The surface this nanobody covers on the endoribonuclease YoeB is mostly helical, with a little strand and loop at its margins. It mixes nonpolar side chains with glutamates, lysines and asparagines, so it offers both hydrophobic packing and hydrogen bonds.

The target sequence: MSYYSVLIKNSAKSDLKKINKSHLKEQFLNVVETLKIDPYEPSQSFEKLQPKHLGRYSRRINHQHRVVYTVDDEKREVYIFSTWSHYE

The starting nanobody: QVQLQESGGGLVQPGGSLRLSCAASGFTVSKSPMYWVRQAPEKGLEWVSTIEASDGKKYYKESVKGRFTVSRDNAKNTLYLQMNSLKPEDAAQYYCATLTLDEDGSINSYRGQGTQVTVSS

Predicted starting complex, target first:
Amino acid sequence: MSYYSVLIKNSAKSDLKKINKSHLKEQFLNVVETLKIDPYEPSQSFEKLQPKHLGRYSRRINHQHRVVYTVDDEKREVYIFSTWSHYE
Amino acid sequence: QVQLQESGGGLVQPGGSLRLSCAASGFTVSKSPMYWVRQAPEKGLEWVSTIEASDGKKYYKESVKGRFTVSRDNAKNTLYLQMNSLKPEDAAQYYCATLTLDEDGSINSYRGQGTQVTVSS
């Protein structure tokens, strides 16, 4: 099995600029590495978000911030929508 | 320009040891988190170990904890994985990897070509 491709949606780009200027950069990159290997790995407080039909998942960077994403298993792509405390 | 080159794989008996190396060029190993991942035939990729850039904190997959040790030599710009008490289930192609985050928010992924670890009696 190959890596998943991790893609950043426009909604998360300003969040990433904040991450890049913060002490959370490494924790974010650790989440990205997990997503590239197995976006369903039961670590980092992995959870499927409500409502479940939207297929959104989260993983924590720390106690305050999380990465919110969706997965296309056929294309092996992960889309990150948010990285800064919000689901949208 | 960024290159990662793994070496140190080979054939070893169960209970044996190997030390993998990952020589890096085009970036500094102490400035990015570094990862070891592995892939056995007909199986998915599996995370093995992480060493963080800033404080050098180390993390391991539960099945290798106590047997494997990740480390780096900043002067040689090289990452290592010491593997002790090897088991047949550890046989895999081992890769080192890193990720970087650019100022514009782009994520760049780098991985070497891997080195084969074979465990058999």

Every structure and outcome here comes from computation, and none from a measurement of binding. Residues are numbered sequentially along each chain, not by an antibody scheme, and they belong to the binder unless assigned to the target.

At the start, CDR3 supplies much of the packing. Leu99 lies against target Val32, Glu33 and Lys36, Leu101 against target Leu16, Asn20, Lys25 and Phe28, and Ile107 against target Ile8, Phe28 and Val32. CDR1, CDR2 and the framework's Trp47 complete the interface. Each step mutates the incumbent, the best design so far.

What happens when Pro33 goes to Tyr in CDR1 and Glu52 to Asn in CDR2? The pair is predicted to diminish binding sharply. Pro33 normally rests on target Leu29, while Glu52 only grazes target Asn30. The variant has no reliable pose, so a poor fit for the bulky tyrosine is only a guess.

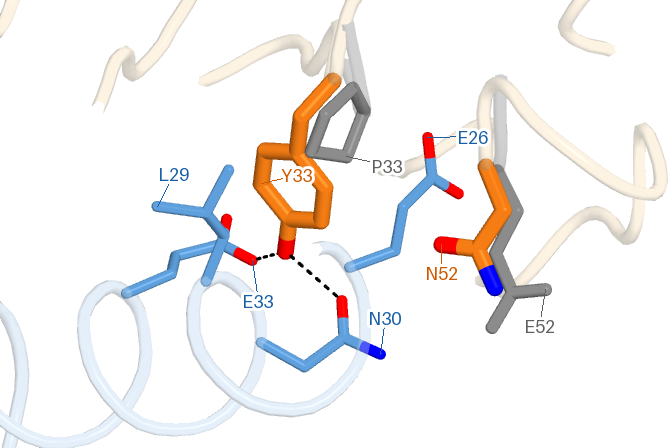
Pro33 to Tyr and Glu52 to Asn near target Leu29 and Asn30, with old side chains gray, new ones orange and target residues blue. Here and below, any dashes link polar atoms that lie close in one sampled model; the discussion ignores those that don't recur across predictions.

How does Pro33 to Tyr fare with Ala53 to Asp in CDR2? It is far inferior by the score. Ala53 sits against target Glu26, where an aspartate could bring like charges together, but the modelled complex is too uncertain to confirm this.

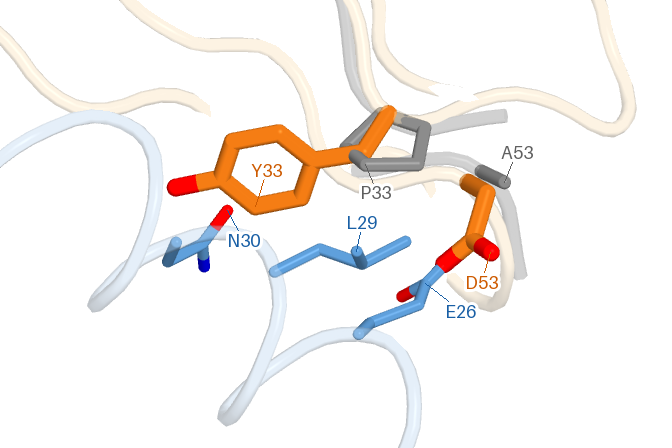
Pro33 to Tyr and Ala53 to Asp, overlaid on the incumbent's pose beside target Glu26 and Leu29.

What about Tyr35 to Val in CDR1, with Ala53 to Tyr? This variant underperforms in silico. Val35 still meets target Glu33, Tyr53 adds a backbone hydrogen bond to target Glu26, and Glu52 gains a hydrogen bond to target Asn30. However, CDR3 loses packing against target Lys25, Phe28 and Lys36, which may outweigh those gains.

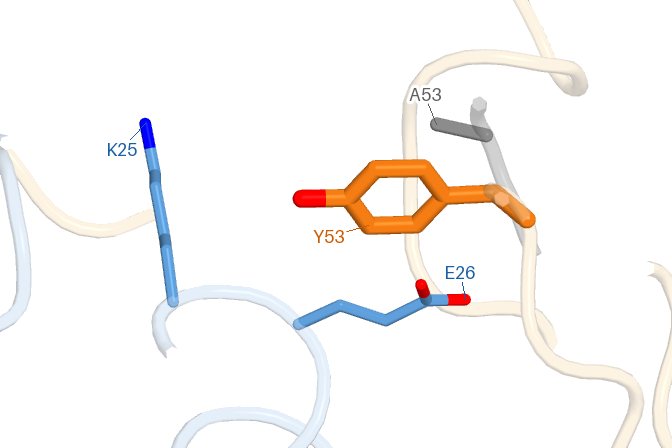
Ala53 to Tyr beside target Lys25 and Glu26.

What follows from Ala53 to Asn plus Leu101 to Lys in CDR3? These mutations are expected to hurt badly, and no dependable binding geometry emerges. Lysine puts a charge where leucine meets the nonpolar target Leu16 and Phe28, a plausible cost that cannot be separated from the asparagine's.

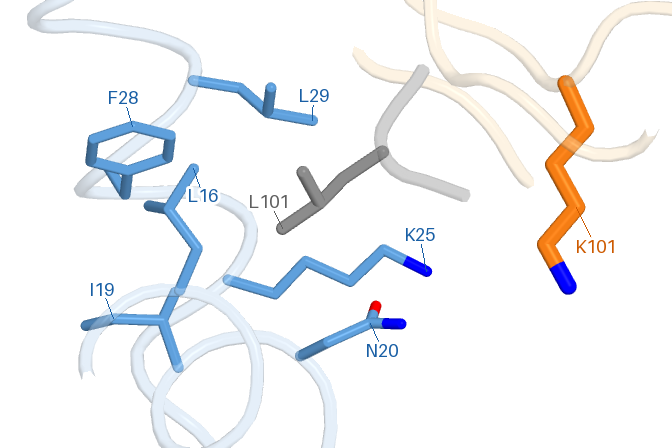
Leu101 to Lys, overlaid on the incumbent's pose among target Leu16, Asn20 and Phe28.

How do Tyr35 to His and, in CDR2, Thr50 to Pro compare? They are inferior by the score. His35 keeps the packing on target Glu33 and adds a hydrogen bond to it, but Ser54 loses its bond to target Glu26. Neither residue at position 50 touches the target consistently, so proline may act through the shape of CDR2.

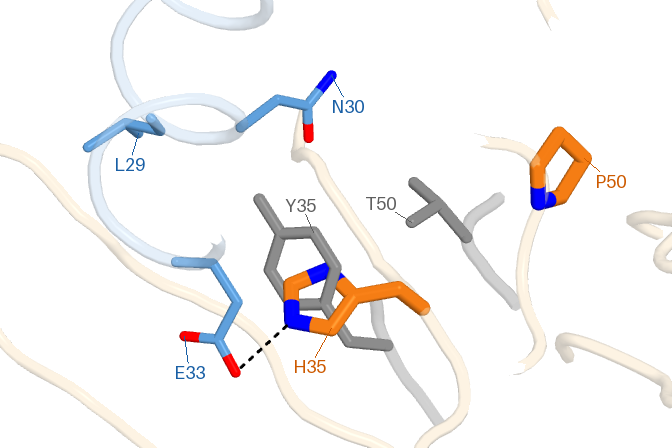
Tyr35 to His and Thr50 to Pro near target Leu29, Asn30 and Glu33.

What if Ala53 goes to Lys and Leu101 to Val? The design underperforms severely in silico and cannot be placed on the target with confidence. Lysine may crowd the alanine's spot by target Glu26 despite its complementary charge, and valine has less reach than leucine.

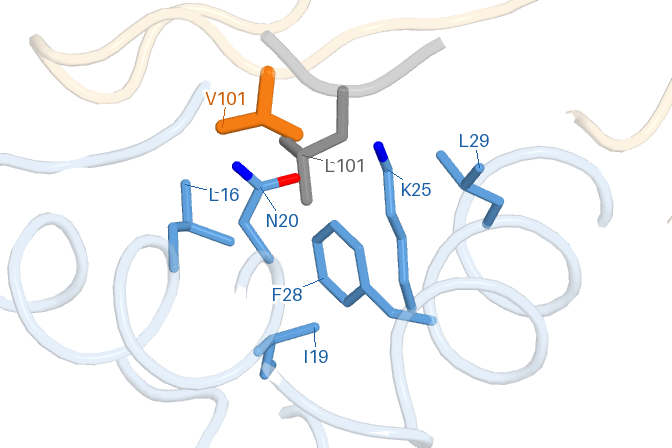
Leu101 to Val among target Leu16, Asn20 and Phe28.

What comes of two CDR3 mutations, Thr100 to Val and Glu103 to Asp? They are predicted to boost binding, and this design becomes the incumbent. Glu103 only brushes target Lys17 and Asn20, whereas Asp103 hydrogen-bonds to that asparagine, perhaps because the shorter chain positions its carboxylate better. Val100 gives up threonine's faint contact with target Leu29, and Trp47 gains packing on target Tyr3. Neither mutation can claim the gain alone.

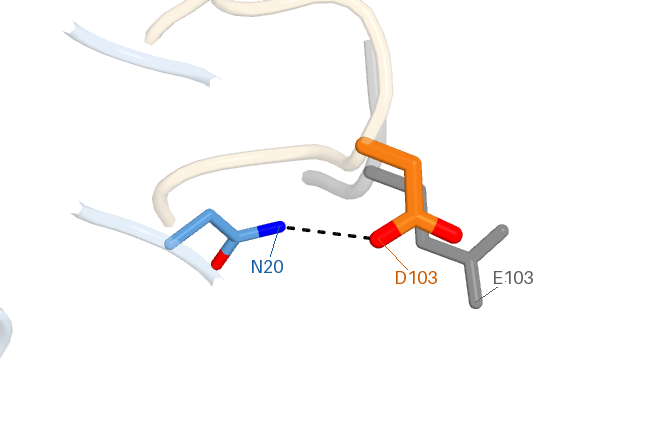
Glu103 to Asp beside target Asn20.

Staying in CDR3, what do Asp102 to Gly and Ile107 to Leu do? They are expected to hurt. The hydrogen bond from position 102 to target Asn20 survives, as it uses the backbone. Leu107 keeps target Ile8 and Val32 but loses target Phe28, suggesting that side-chain branching matters here. Glycine may also loosen the loop.

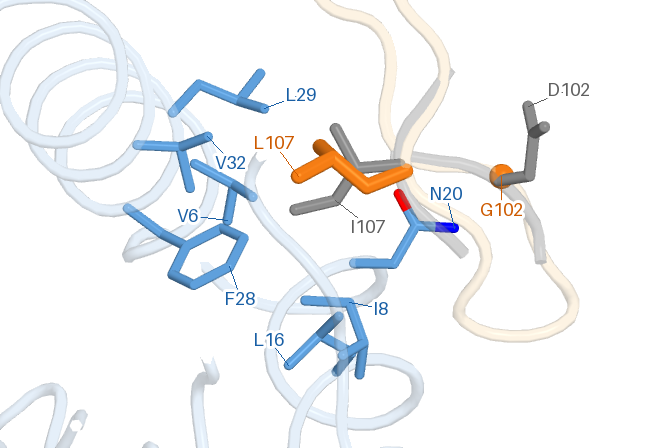
Ile107 to Leu and Asp102 to Gly with target Ile8, Asn20, Phe28 and Val32.

Where do Glu52 to Arg and Asp103 to Ile lead? The result is inferior by the score. Position 52 trades packing on target Asn30 for packing on target Glu33 and a salt bridge to target Glu41. Meanwhile, Ile103 cannot keep the hydrogen bond to target Asn20, Tyr35 leaves target Tyr3 and Glu33, and Trp47 leaves target Ile37. The salt bridge apparently does not cover these losses.

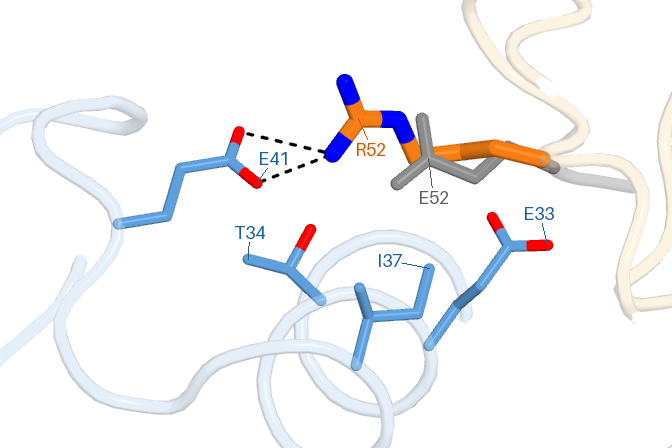
Glu52 to Arg near target Glu33 and Glu41, with the old binder overlaid on the new pose.

What about Pro33 to Gly with Ile107 to Leu? This step is predicted to diminish binding greatly. In the incumbent, Pro33 nestles against target Leu29 and Glu33. Glycine removes both its ring and its stiffness, a likely cost, though there is no trustworthy pose in which to examine either mutation.

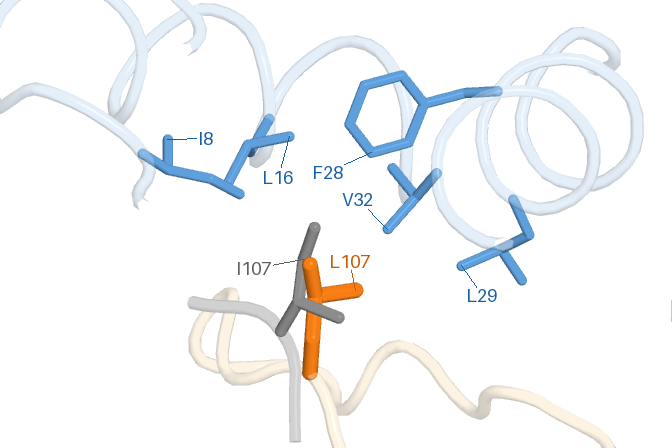
Ile107 to Leu beside target Ile8, Phe28 and Val32.

How do two histidines fare, Lys31 to His in CDR1 and Ala53 to His? They underperform by a wide margin in silico. Lys31 lies against target Glu26, an oppositely charged partner, and Ala53 makes a backbone hydrogen bond to target Asn30. The variant's placement is uncertain, leaving the cause open.

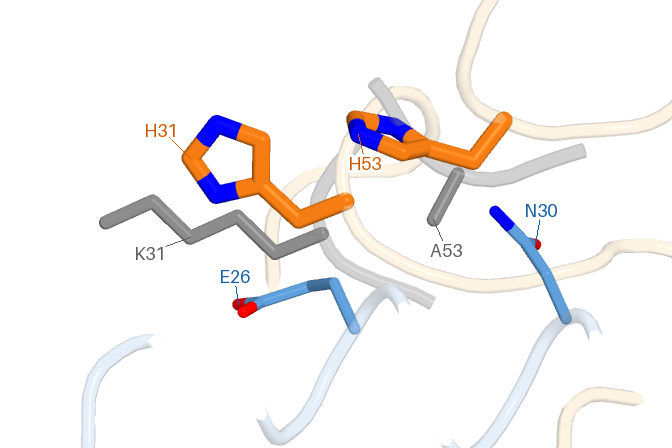
Ala53 to His and Lys31 to His near target Glu26 and Asn30.

What if Ser54 goes to Gly in CDR2 and Asp103 returns to Glu? The two designs are about level by the score, so the incumbent stays. Hydrogen bonds from position 54 to target Glu26 and from 103 to target Asn20 both fade to glancing contacts. Either those bonds are worth little or the mutations offset each other.

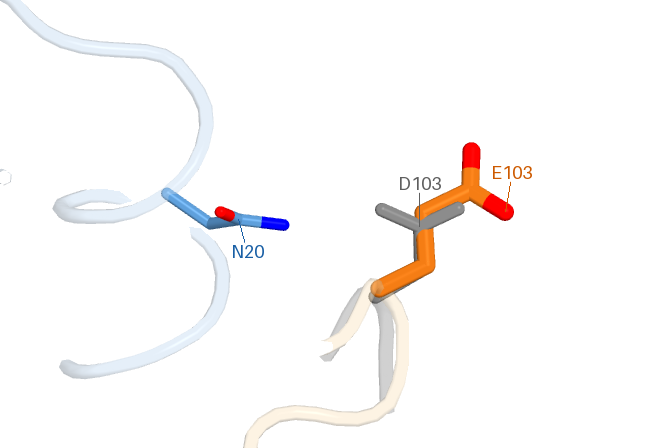
Asp103 to Glu beside target Asn20.

What is the effect of Tyr35 to Arg with Gly105 to Ile in CDR3? The pair is expected to hurt a great deal, and yields no credible pose. Arginine replaces a ring that meets target Tyr3 and Glu33. Gly105 skims target Ile8, Lys13, Leu16 and Lys17, where isoleucine may lack room.

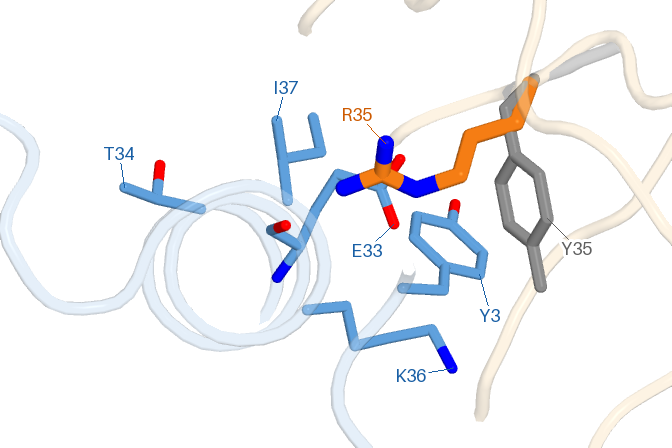
Tyr35 to Arg, overlaid on the incumbent's pose near target Tyr3, Glu33 and Lys36.

How does the design respond to Glu52 to Gly and Leu101 to Val? It underperforms in silico. Gly52 retains only a trace of the contact with target Asn30. Val101 keeps target Asn20 and Phe28 and picks up target Leu29, but misses target Leu16, Ile19 and Lys25. It gains a backbone hydrogen bond to target Asn20 while Asp102 and Asp103 lose theirs, hinting that the loop resettles around the shorter side chain.

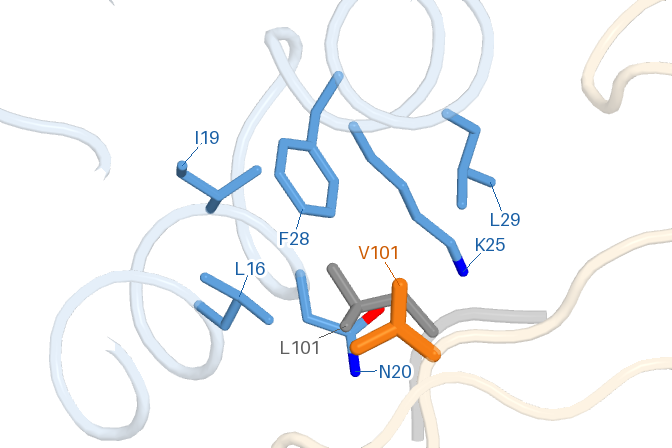
Leu101 to Val with target Leu16, Ile19, Asn20, Lys25 and Phe28.

What do Asp102 to Glu and Ile107 to Val bring? This design is superior by the score, and both mutations carry forward. Glu102 preserves the backbone hydrogen bond to target Asn20. Val107 lets go of target Val32 but holds target Ile8 and Phe28. Like isoleucine and unlike leucine, valine branches next to the backbone, which may suit this spot, though the contacts do not explain the gain.

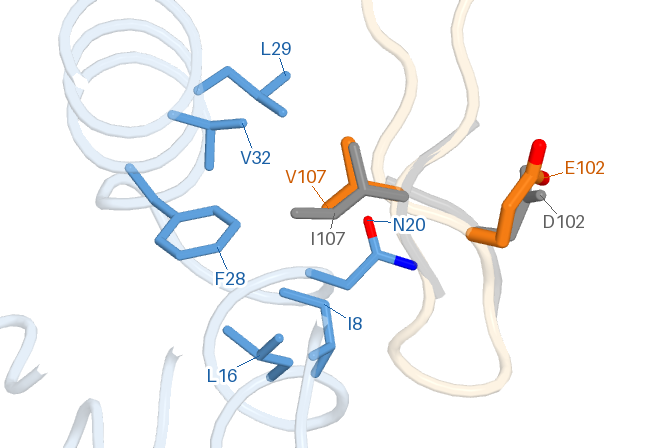
Ile107 to Val and Asp102 to Glu with target Ile8, Asn20, Phe28 and Val32.

What happens with Thr50 to Arg and Ala53 to Tyr? They are predicted to diminish binding. Thr50 by now hydrogen-bonds to target Glu33, whereas Arg50 lies on target Asn30. Position 53 switches its backbone hydrogen bond from target Asn30 to target Glu26. The whole binder shifts, perhaps to fit the added bulk, and although Tyr35 finds new hydrogen bonds, Lys31, Pro33 and Trp47 all lose packing.

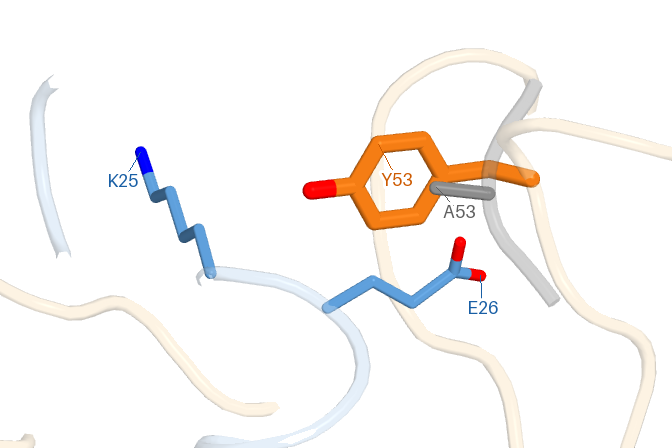
Ala53 to Tyr near target Lys25 and Glu26, with the old binder overlaid on the new pose.

And Ala53 to Asn with Leu99 to His in CDR3? The variant is far inferior by the score. Asn53 adds hydrogen bonds to target Asn30 and the backbone of target Glu26. His99 bonds to the backbone of target Leu29 but loses leucine's contact with target Lys36. Burying polar groups means stripping away their water, which may cost more than the new bonds return.

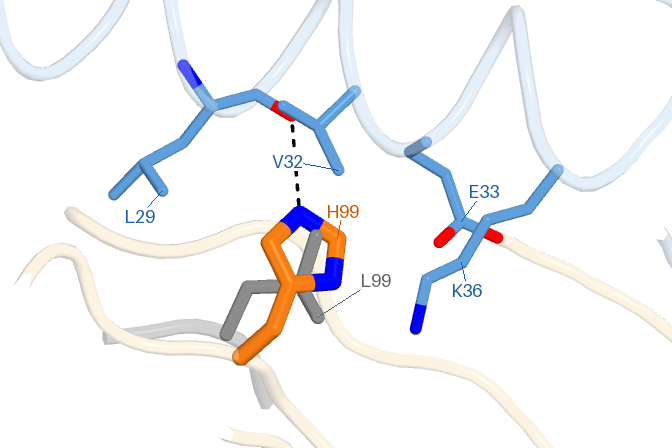
Leu99 to His among target Leu29, Val32, Glu33 and Lys36.

What about Tyr35 to Phe and Asp103 to Ala? Together they are expected to hurt substantially. Phe35 stays on target Glu33 but loses target Tyr3, and Ala103 forfeits the hydrogen bond to target Asn20. Since that bond disappears in an earlier step with little net effect, suspicion falls on the missing tyrosine hydroxyl, although this step does not isolate it.

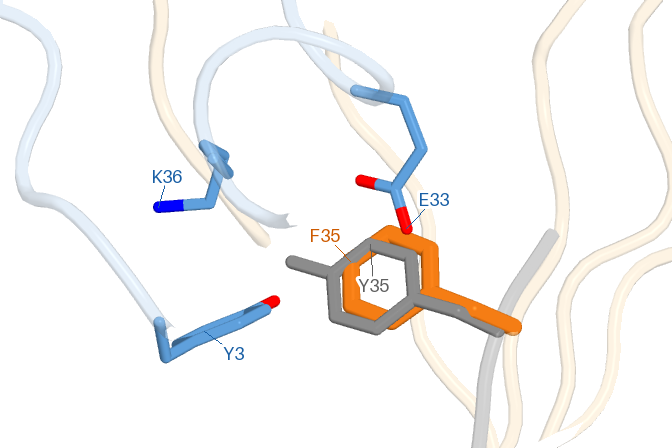
Tyr35 to Phe beside target Tyr3, Glu33 and Lys36.

How do Glu52 to Leu and Ser54 to Gly fare? They outperform the incumbent in silico and are kept. Leu52 packs against target Glu33 as well as target Asn30, and removing a negative charge beside that glutamate plausibly helps. Gly54 replaces serine's hydrogen bond to target Glu26 with a backbone one. Lys31 leaves target Glu26, but Tyr35 now hydrogen-bonds to target Lys36, Trp47 does so to target Tyr3, and Thr50 reaches target Ile37.

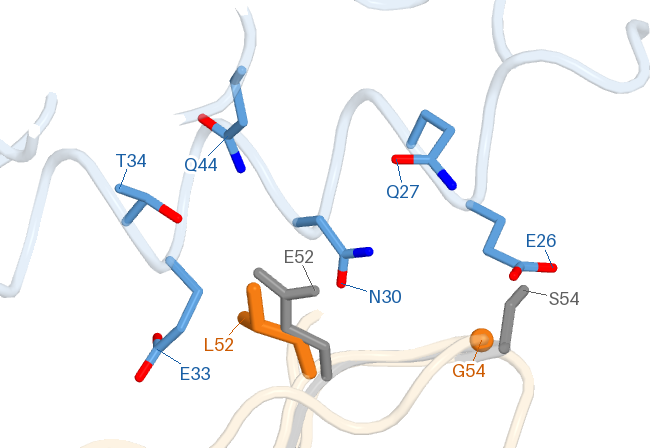
Glu52 to Leu and Ser54 to Gly near target Glu26, Asn30 and Glu33.

That design is the best overall, far superior to the start by the score and with a confidently predicted interface. It carries Glu52 to Leu, Ser54 to Gly, Thr100 to Val, Asp102 to Glu, Glu103 to Asp and Ile107 to Val.

Its sequence: QVQLQESGGGLVQPGGSLRLSCAASGFTVSKSPMYWVRQAPEKGLEWVSTILAGDGKKYYKESVKGRFTVSRDNAKNTLYLQMNSLKPEDAAQYYCATLVLEDDGSVNSYRGQGTQVTVSS

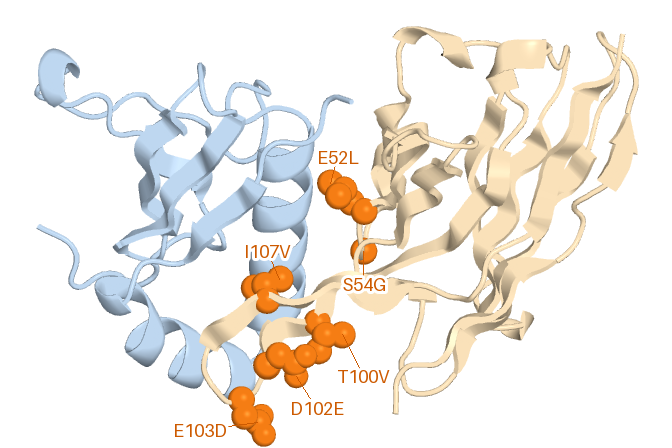
The final complex, with the target pale blue, the binder pale orange and side chains that differ from the start as orange spheres.

Because the mutations come in pairs, lessons about single positions are inferences. In CDR3, the predictions favor aliphatic side chains: Leu99 against target Val32, Glu33 and Lys36, with Leu101 and a compact Val107 against target Phe28. The backbone at 102 and an aspartate at 103 supply hydrogen bonds to target Asn20.

Elsewhere they favor Pro33 on target Leu29, and Tyr35 and Trp47 as hydrogen-bonding aromatics around target Tyr3. CDR2 does best with Thr50 and a nonpolar Leu52 at target Glu33 and small residues at 53 and 54 beside target Glu26, while Lys57 and Tyr59 engage target Glu41. The predictions argue against enlarging Ala53, replacing Pro33 or Tyr35, shortening Leu101, or making 99 or 101 polar, and against giving up established packing just to add a hydrogen bond or salt bridge.